The target is a putative nucleic acid-binding protein from Nitrosomonadales that contains a PIN domain. The site considered here is mostly helical, with adjoining loops, and combines hydrophobic side chains with acidic and basic ones. The binder is a nanobody, numbered sequentially along its chain rather than by an antibody scheme. All structures and binding effects described below, however plausible, are computed rather than measured.

The target sequence is: MPAKAFIDTNIVIYSLGPNSAKATLAAPLFADHPTISTQVLSETANVARKKLAMPLSEIGKLLAMLEATCRVEIVTPATMHRALDISGRHGFSWFDSLIVASALEAGCDALYTEDLQHGQVLEGKLTVTNPFSV

The starting nanobody is: QVQLQESGGGLVQPGGSLRLSCAASGRTDDILPGSWFRQAPGKEREFVAVAVRLGDRTFYADSVQGRFTVSRDDAKNTVYLQMNSLKPEDTAVYYCAILRRLGSRRFADYWGQGTQVTVSS

The predicted pose of the binder on its target:
């Protein structure tokens, strides 16, 4: 079975972009229905609203597309308590800790992000992967 | 370091058509999604359209839905806005904008010089 991958918000945003080098590397990651979370959806919507000034109806369509393309994990209070533990252990920012917690709860083997240390293995099971790091 | 160049504007009669181009050059390895915007005299800039690569989807402002079509030519690093059935209220400077990442959760927008579209009888 293919490895279960979690996609961070920055990778999602690159995959929406024009045909840049980073967009080209990000787009294939979505071929196998990767995992995102409600945090990733929320952050994507915020970028679309604040930076692209998209109408709310069109943002709804963008979110629906992501929900159809990806498996969506729900951020819960349990996720937040796990993120507190992760933040304390690793010193990550709160929102990065929440991403890591979601990826671990989803049982993912890889976290795709431009952030955090490429190649770092978290909690003995989650490998941080920067797809732009060759 | 990224340069955005809009072109294709001009003067056209109501009902006419124009095709705008936005070419990206310079450092293009980290360009994020961008939009077409427009600004009419005395008004705020407003969203017009965006084409996103994932899902091959396009999104439009209500005021242009059905009349404008956004597309891209990936080989040329160019985005197009085909504007049909133009109306006097479409008169504006049209901008292409892109995003760049500043940090983990932060983005900044960058704009081209703009191209004037004037619809007048």

Each mutant is made from, and compared with, the parent sequence, meaning the best design up to that point.

The sequence containing R to M at position 57 and D to S at position 109 is predicted to bind more tightly, and becomes the parent sequence. In CDR2, M57 keeps the arginine's packing against the target's M65 without its charge. In CDR3, D109 only grazes the target's K51, whereas S109 hydrogen-bonds to its backbone. Either mutation could account for the gain.

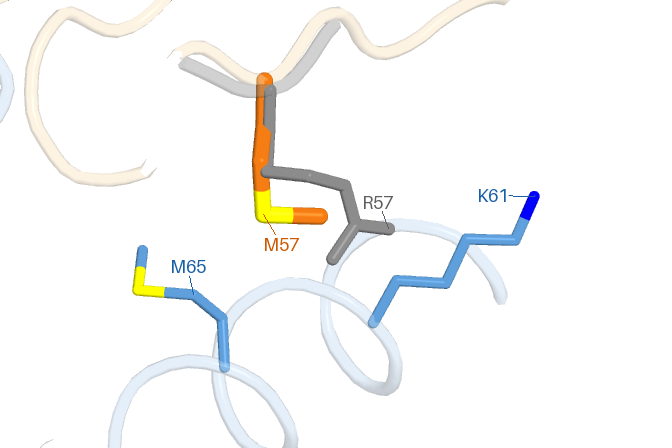
R to M at position 57 beside the target's K61 and M65, with the old side chain gray, the new one orange and target residues blue. Here and below, any dashes link polar atoms that lie close in one sampled model; only those that persist from model to model count as bonds in the text.

The binder bearing R to I at position 53 is expected to underperform the parent sequence. This CDR2 arginine makes a backbone hydrogen bond with the target's L16, packs against A23 and hydrogen-bonds to T24. Isoleucine instead rests on the target's G17 and P18, and nearby binder residues lose packing. A branched, nonpolar side chain seems ill suited to this polar edge.

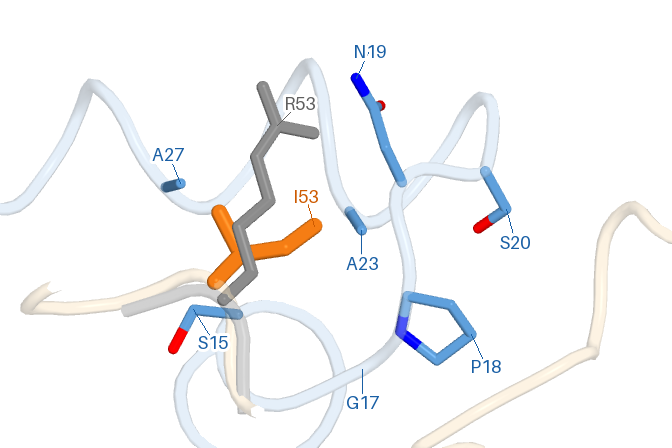
R to I at position 53, near the target's G17, P18, N19 and A23.

As a variant of the parent sequence, the mutant with L to M at position 54 and L to G at position 99 is predicted to be a far weaker binder. In the parent, L54 of CDR2 lies against the target's S15, L16, F30 and M65, while L99 of CDR3 covers the target's K51 and L52. The mutant cannot be placed reliably on the target, so its contacts are unknown. Disturbing both hydrophobic patches may be responsible, but the two effects cannot be separated.

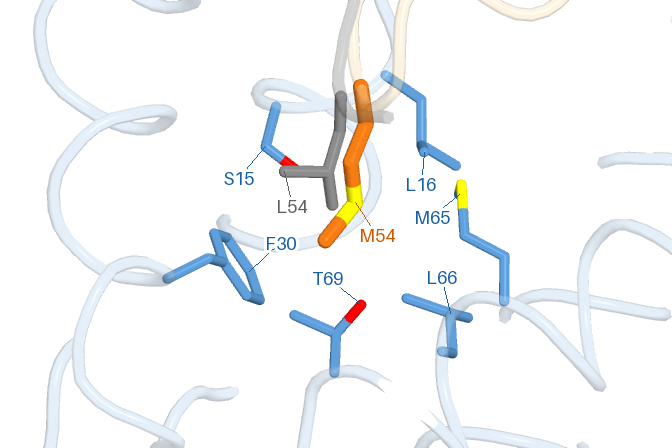
L to M at position 54, with the target's S15, L16, F30 and M65.

For Y to replace S at position 109 means a predicted deterioration in binding. Where serine hydrogen-bonds to the backbone of the target's K51, tyrosine bonds to and packs against both K51 and L52. The binder's F37 loses its contact with the target's L52, which may reflect crowding, but the otherwise richer contacts do not explain the decline.

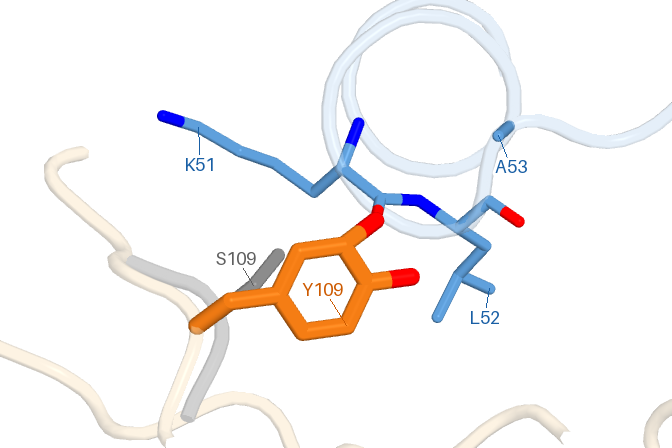
S to Y at position 109, beside the target's K51, L52 and A53.

Consider R to Y at position 101, which is predicted to improve binding and is carried forward. This CDR3 arginine forms salt bridges with the target's E114 and D115. Tyrosine gives these up, packing against the target's N10 and D115 and hydrogen-bonding to the latter. A ring with a polar tip may fit better than a flexible charge, even beside acidic residues. The gain comes despite lost hydrogen bonds from the binder's S104 and S109.

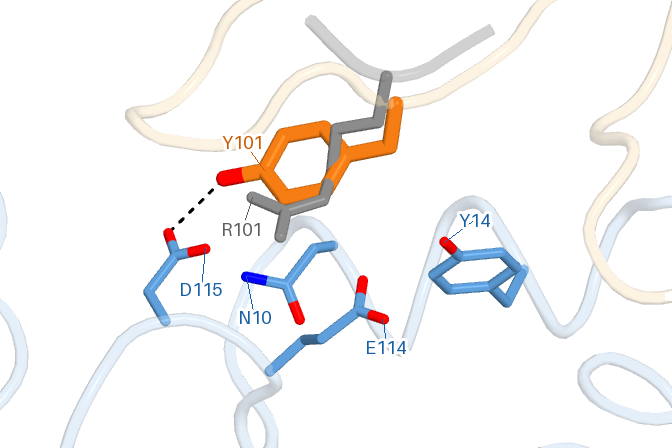
R to Y at position 101, with the target's N10, Y14, E114 and D115.

If the binder takes on G to S at position 55 and S to R at position 104, its modelled engagement with the target is greatly impaired. In CDR2, S55 packs against the target's M65, which glycine only brushes. In CDR3, position 104 remains at the fringe of the target's D115, with no salt bridge from the arginine. The binder's D29, L54 and M57 each lose a contact. Replacing glycine may strain the loop, though neither mutation is tested alone.

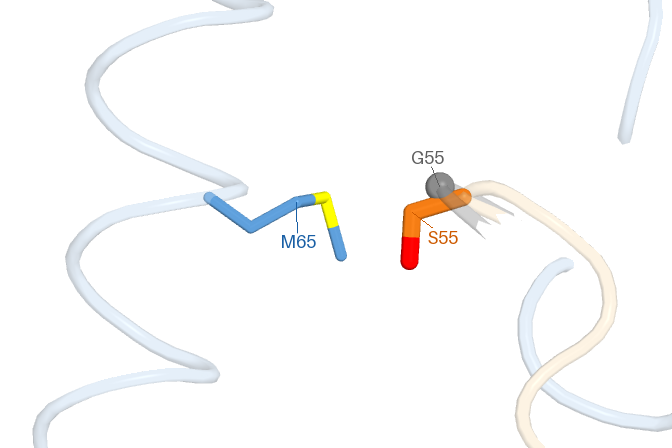
G to S at position 55, beside the target's M65.

The sequence containing T to S at position 28 and R to Q at position 53 is predicted to bind more loosely. Position 28, in CDR1, scarcely reaches the target's S20 in either form. Q53 retains the backbone bond to the target's L16 and bonds to the backbone of N19, but lacks arginine's packing on N19 and hydrogen bond to T24. Together with the isoleucine result, this suggests that arginine's reach is useful, although S28 may share the cost.

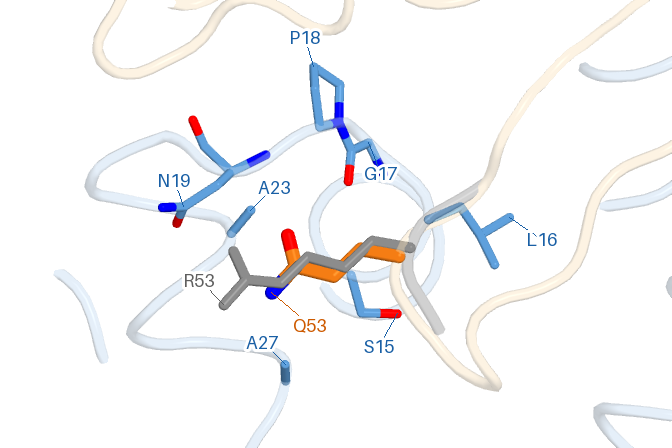
R to Q at position 53, near the target's L16, G17, P18 and N19.

The binder bearing F to Y at position 107 is expected to outperform the parent sequence, and replaces it. Both rings at this CDR3 position pack against the target's I13, V47 and K51, and both residues make a backbone hydrogen bond to K51. The added hydroxyl has no evident partner, so the contacts leave the improvement unexplained.

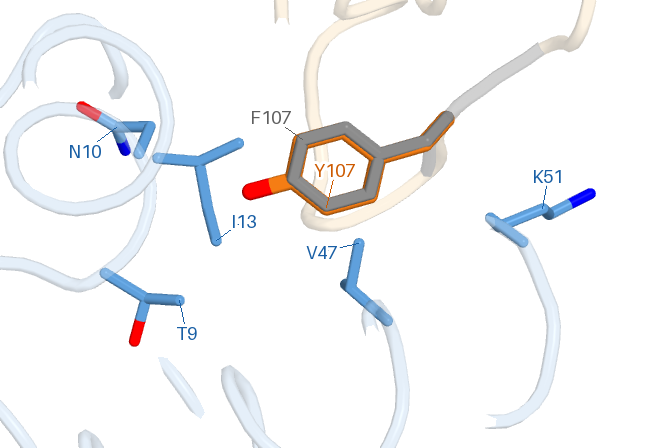
F to Y at position 107, with the target's N10, I13, V47 and K51.

As a variant of the parent sequence, Y to N at position 101 gives a weaker predicted binder. Asparagine hydrogen-bonds to the target's E114, but tyrosine's packing on N10 and D115 and its bond to D115 disappear. Polarity alone apparently cannot replace the ring's surface.

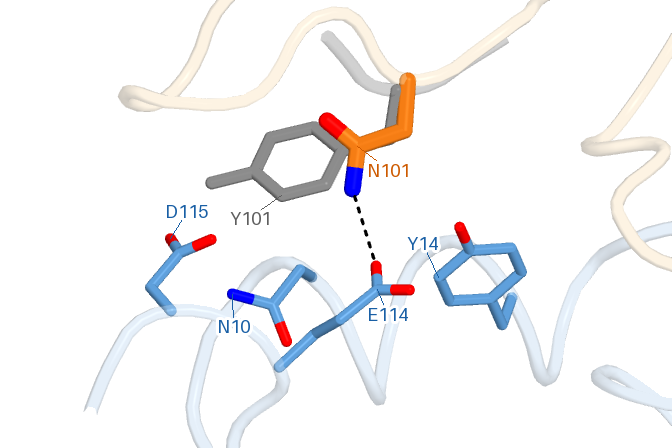
Y to N at position 101, with the target's N10, E114 and D115.

With Y to L at position 107, the prediction is that binding deteriorates sharply. Leucine keeps the contacts with the target's V47 and K51 but no longer reaches I13, and the binder's S35 loses its hydrogen bond to the backbone of the target's L52. Since both aromatic residues span from I13 to V47, that reach probably matters.

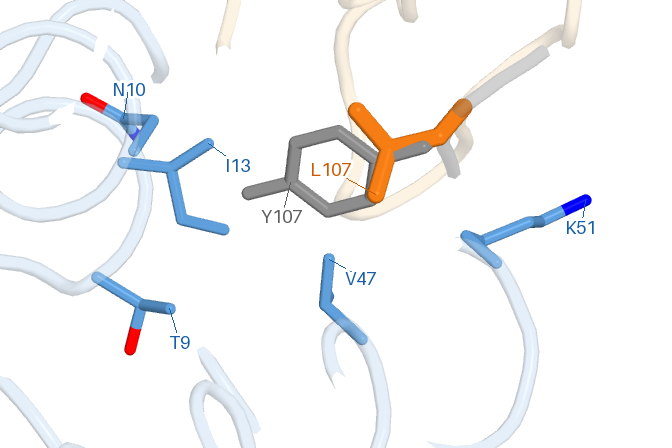
Y to L at position 107, with the target's I13, V47 and K51.

Consider S to D at position 35 together with F to Y at position 59, a pair predicted to worsen binding. In CDR1, D35 touches the target's L52 but, unlike serine, cannot donate a side-chain hydrogen bond to its backbone. In CDR2, F59 packs against the target's M54, E58, K61 and L62, whereas Y59 retains only K61. The binder's D29 also loses backbone bonds. Either mutation may place a polar group where it fits poorly.

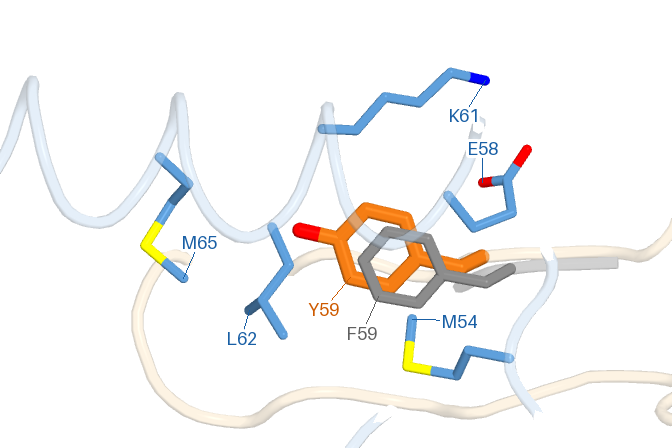
F to Y at position 59, with the target's M54, E58, K61 and L62.

If the binder takes on V to F at position 50, its engagement with the target is expected to suffer. This CDR2 valine packs against the target's M54, and phenylalanine extends the contact to L52. However, the binder's S35 loses its bond to the backbone of that leucine, suggesting that the extra bulk disturbs an existing fit.

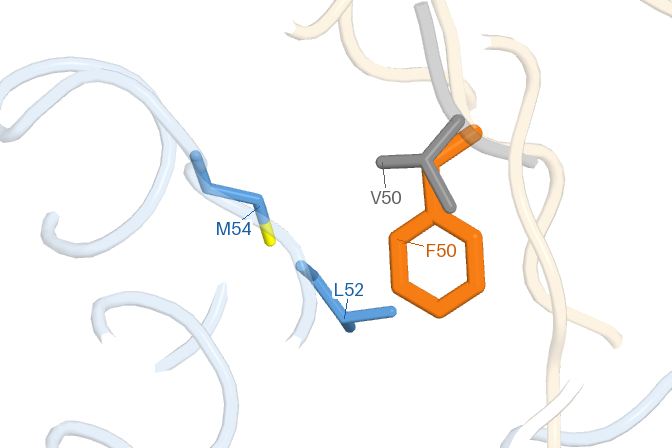
V to F at position 50, beside the target's L52 and M54.

The sequence containing D to E at position 29 and Y to F at position 107 is predicted to bind far more loosely. In CDR1, D29 makes backbone hydrogen bonds with the target's S20, A21 and K22, all of which E29 merely skims. F107 still packs against the target's I13 and V47, but here not against K51. Reversing the earlier gain at position 107 presumably explains part of the drop, and the loosened CDR1 may add to it.

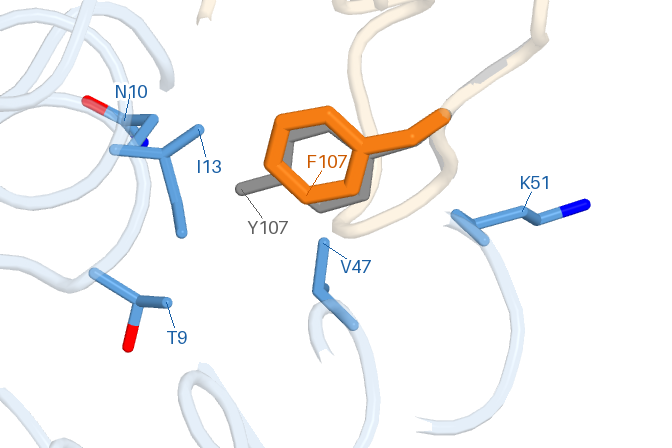
Y to F at position 107, with the target's I13, V47 and K51.

The binder bearing L to V at position 32 is predicted to underperform the parent sequence. Both residues at this CDR1 position pack against the target's I13 and Y14. Elsewhere, the binder's S35 and V50 lose their contacts with the target's L52 and M54, respectively, so the shorter side chain may shift how the nanobody sits.

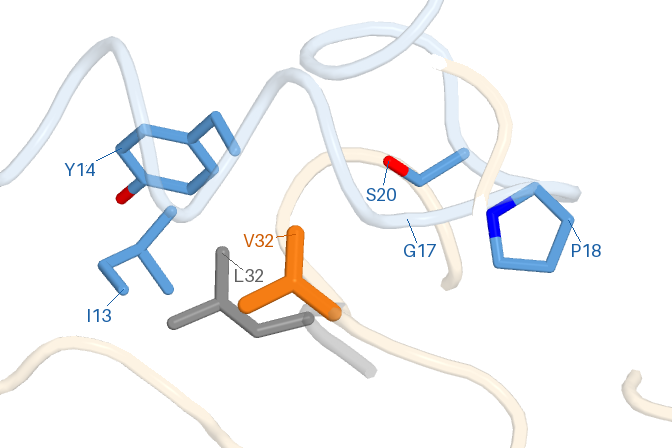
L to V at position 32, near the target's I13, Y14 and P18.

As a variant of the parent sequence, R to S at position 105 is expected to be a weaker binder. This CDR3 arginine forms salt bridges with the target's D8, E43 and D96 and packs against E43 and F95. Serine makes only marginal contact with the target's D115, and probably leaves the acidic cluster without a compensating charge.

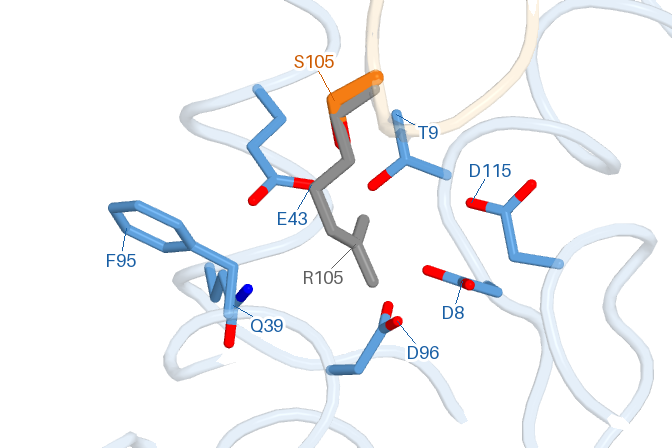
R to S at position 105, with the target's D8, E43, F95 and D96.

For L to T at position 32, the modelled result is that binding deteriorates. Threonine still touches the target's I13 and Y14, but the binder's S35 and V50 lose the same contacts as with valine. Because polar and nonpolar replacements both fare worse, leucine's length and shape probably matter more than polarity alone.

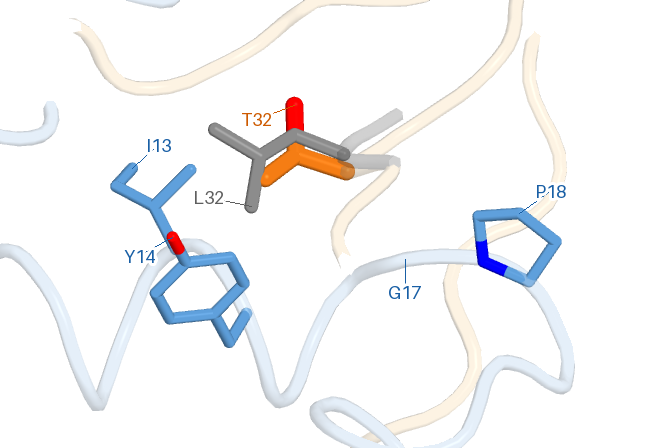
L to T at position 32, near the target's I13, Y14 and P18.

The best design overall therefore carries R to M at position 57, R to Y at position 101, F to Y at position 107 and D to S at position 109. Its interface is modelled with confidence, and it is predicted to bind far better than the starting nanobody.

Its sequence is: QVQLQESGGGLVQPGGSLRLSCAASGRTDDILPGSWFRQAPGKEREFVAVAVRLGDMTFYADSVQGRFTVSRDDAKNTVYLQMNSLKPEDTAVYYCAILRYLGSRRYASYWGQGTQVTVSS

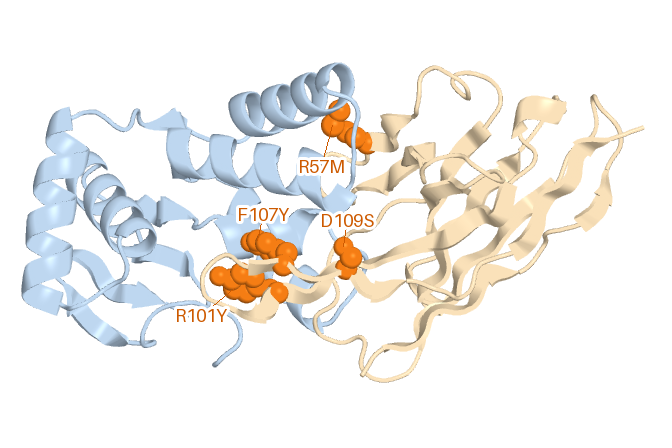
The final complex, with the target pale blue, the binder pale orange and side chains that differ from the start as orange spheres.

Against this target, the predictions favor a CDR3 with tyrosine at position 107 spanning the target's I13, V47 and K51, tyrosine at position 101 against N10 and D115, and arginine at position 105 in the acidic cluster of D8, E43 and D96. In the other loops, they favor leucine at position 32 on the target's I13 and Y14, compact valine at position 50 on M54, and long, polar arginine at position 53 near N19.

The evidence from paired mutations is less specific. It supports keeping the binder's D29 and S35 for their hydrogen bonds to the target, L54, F59 and L99 for hydrophobic packing, and G55 and S104 as they are, with M57 and S109 adopted together. The predictions argue against shortening the side chains at positions 32, 101, 105 and 107, and against bulky rings at positions 50 and 109, where added contacts with the target's L52 come with weaker modelled binding.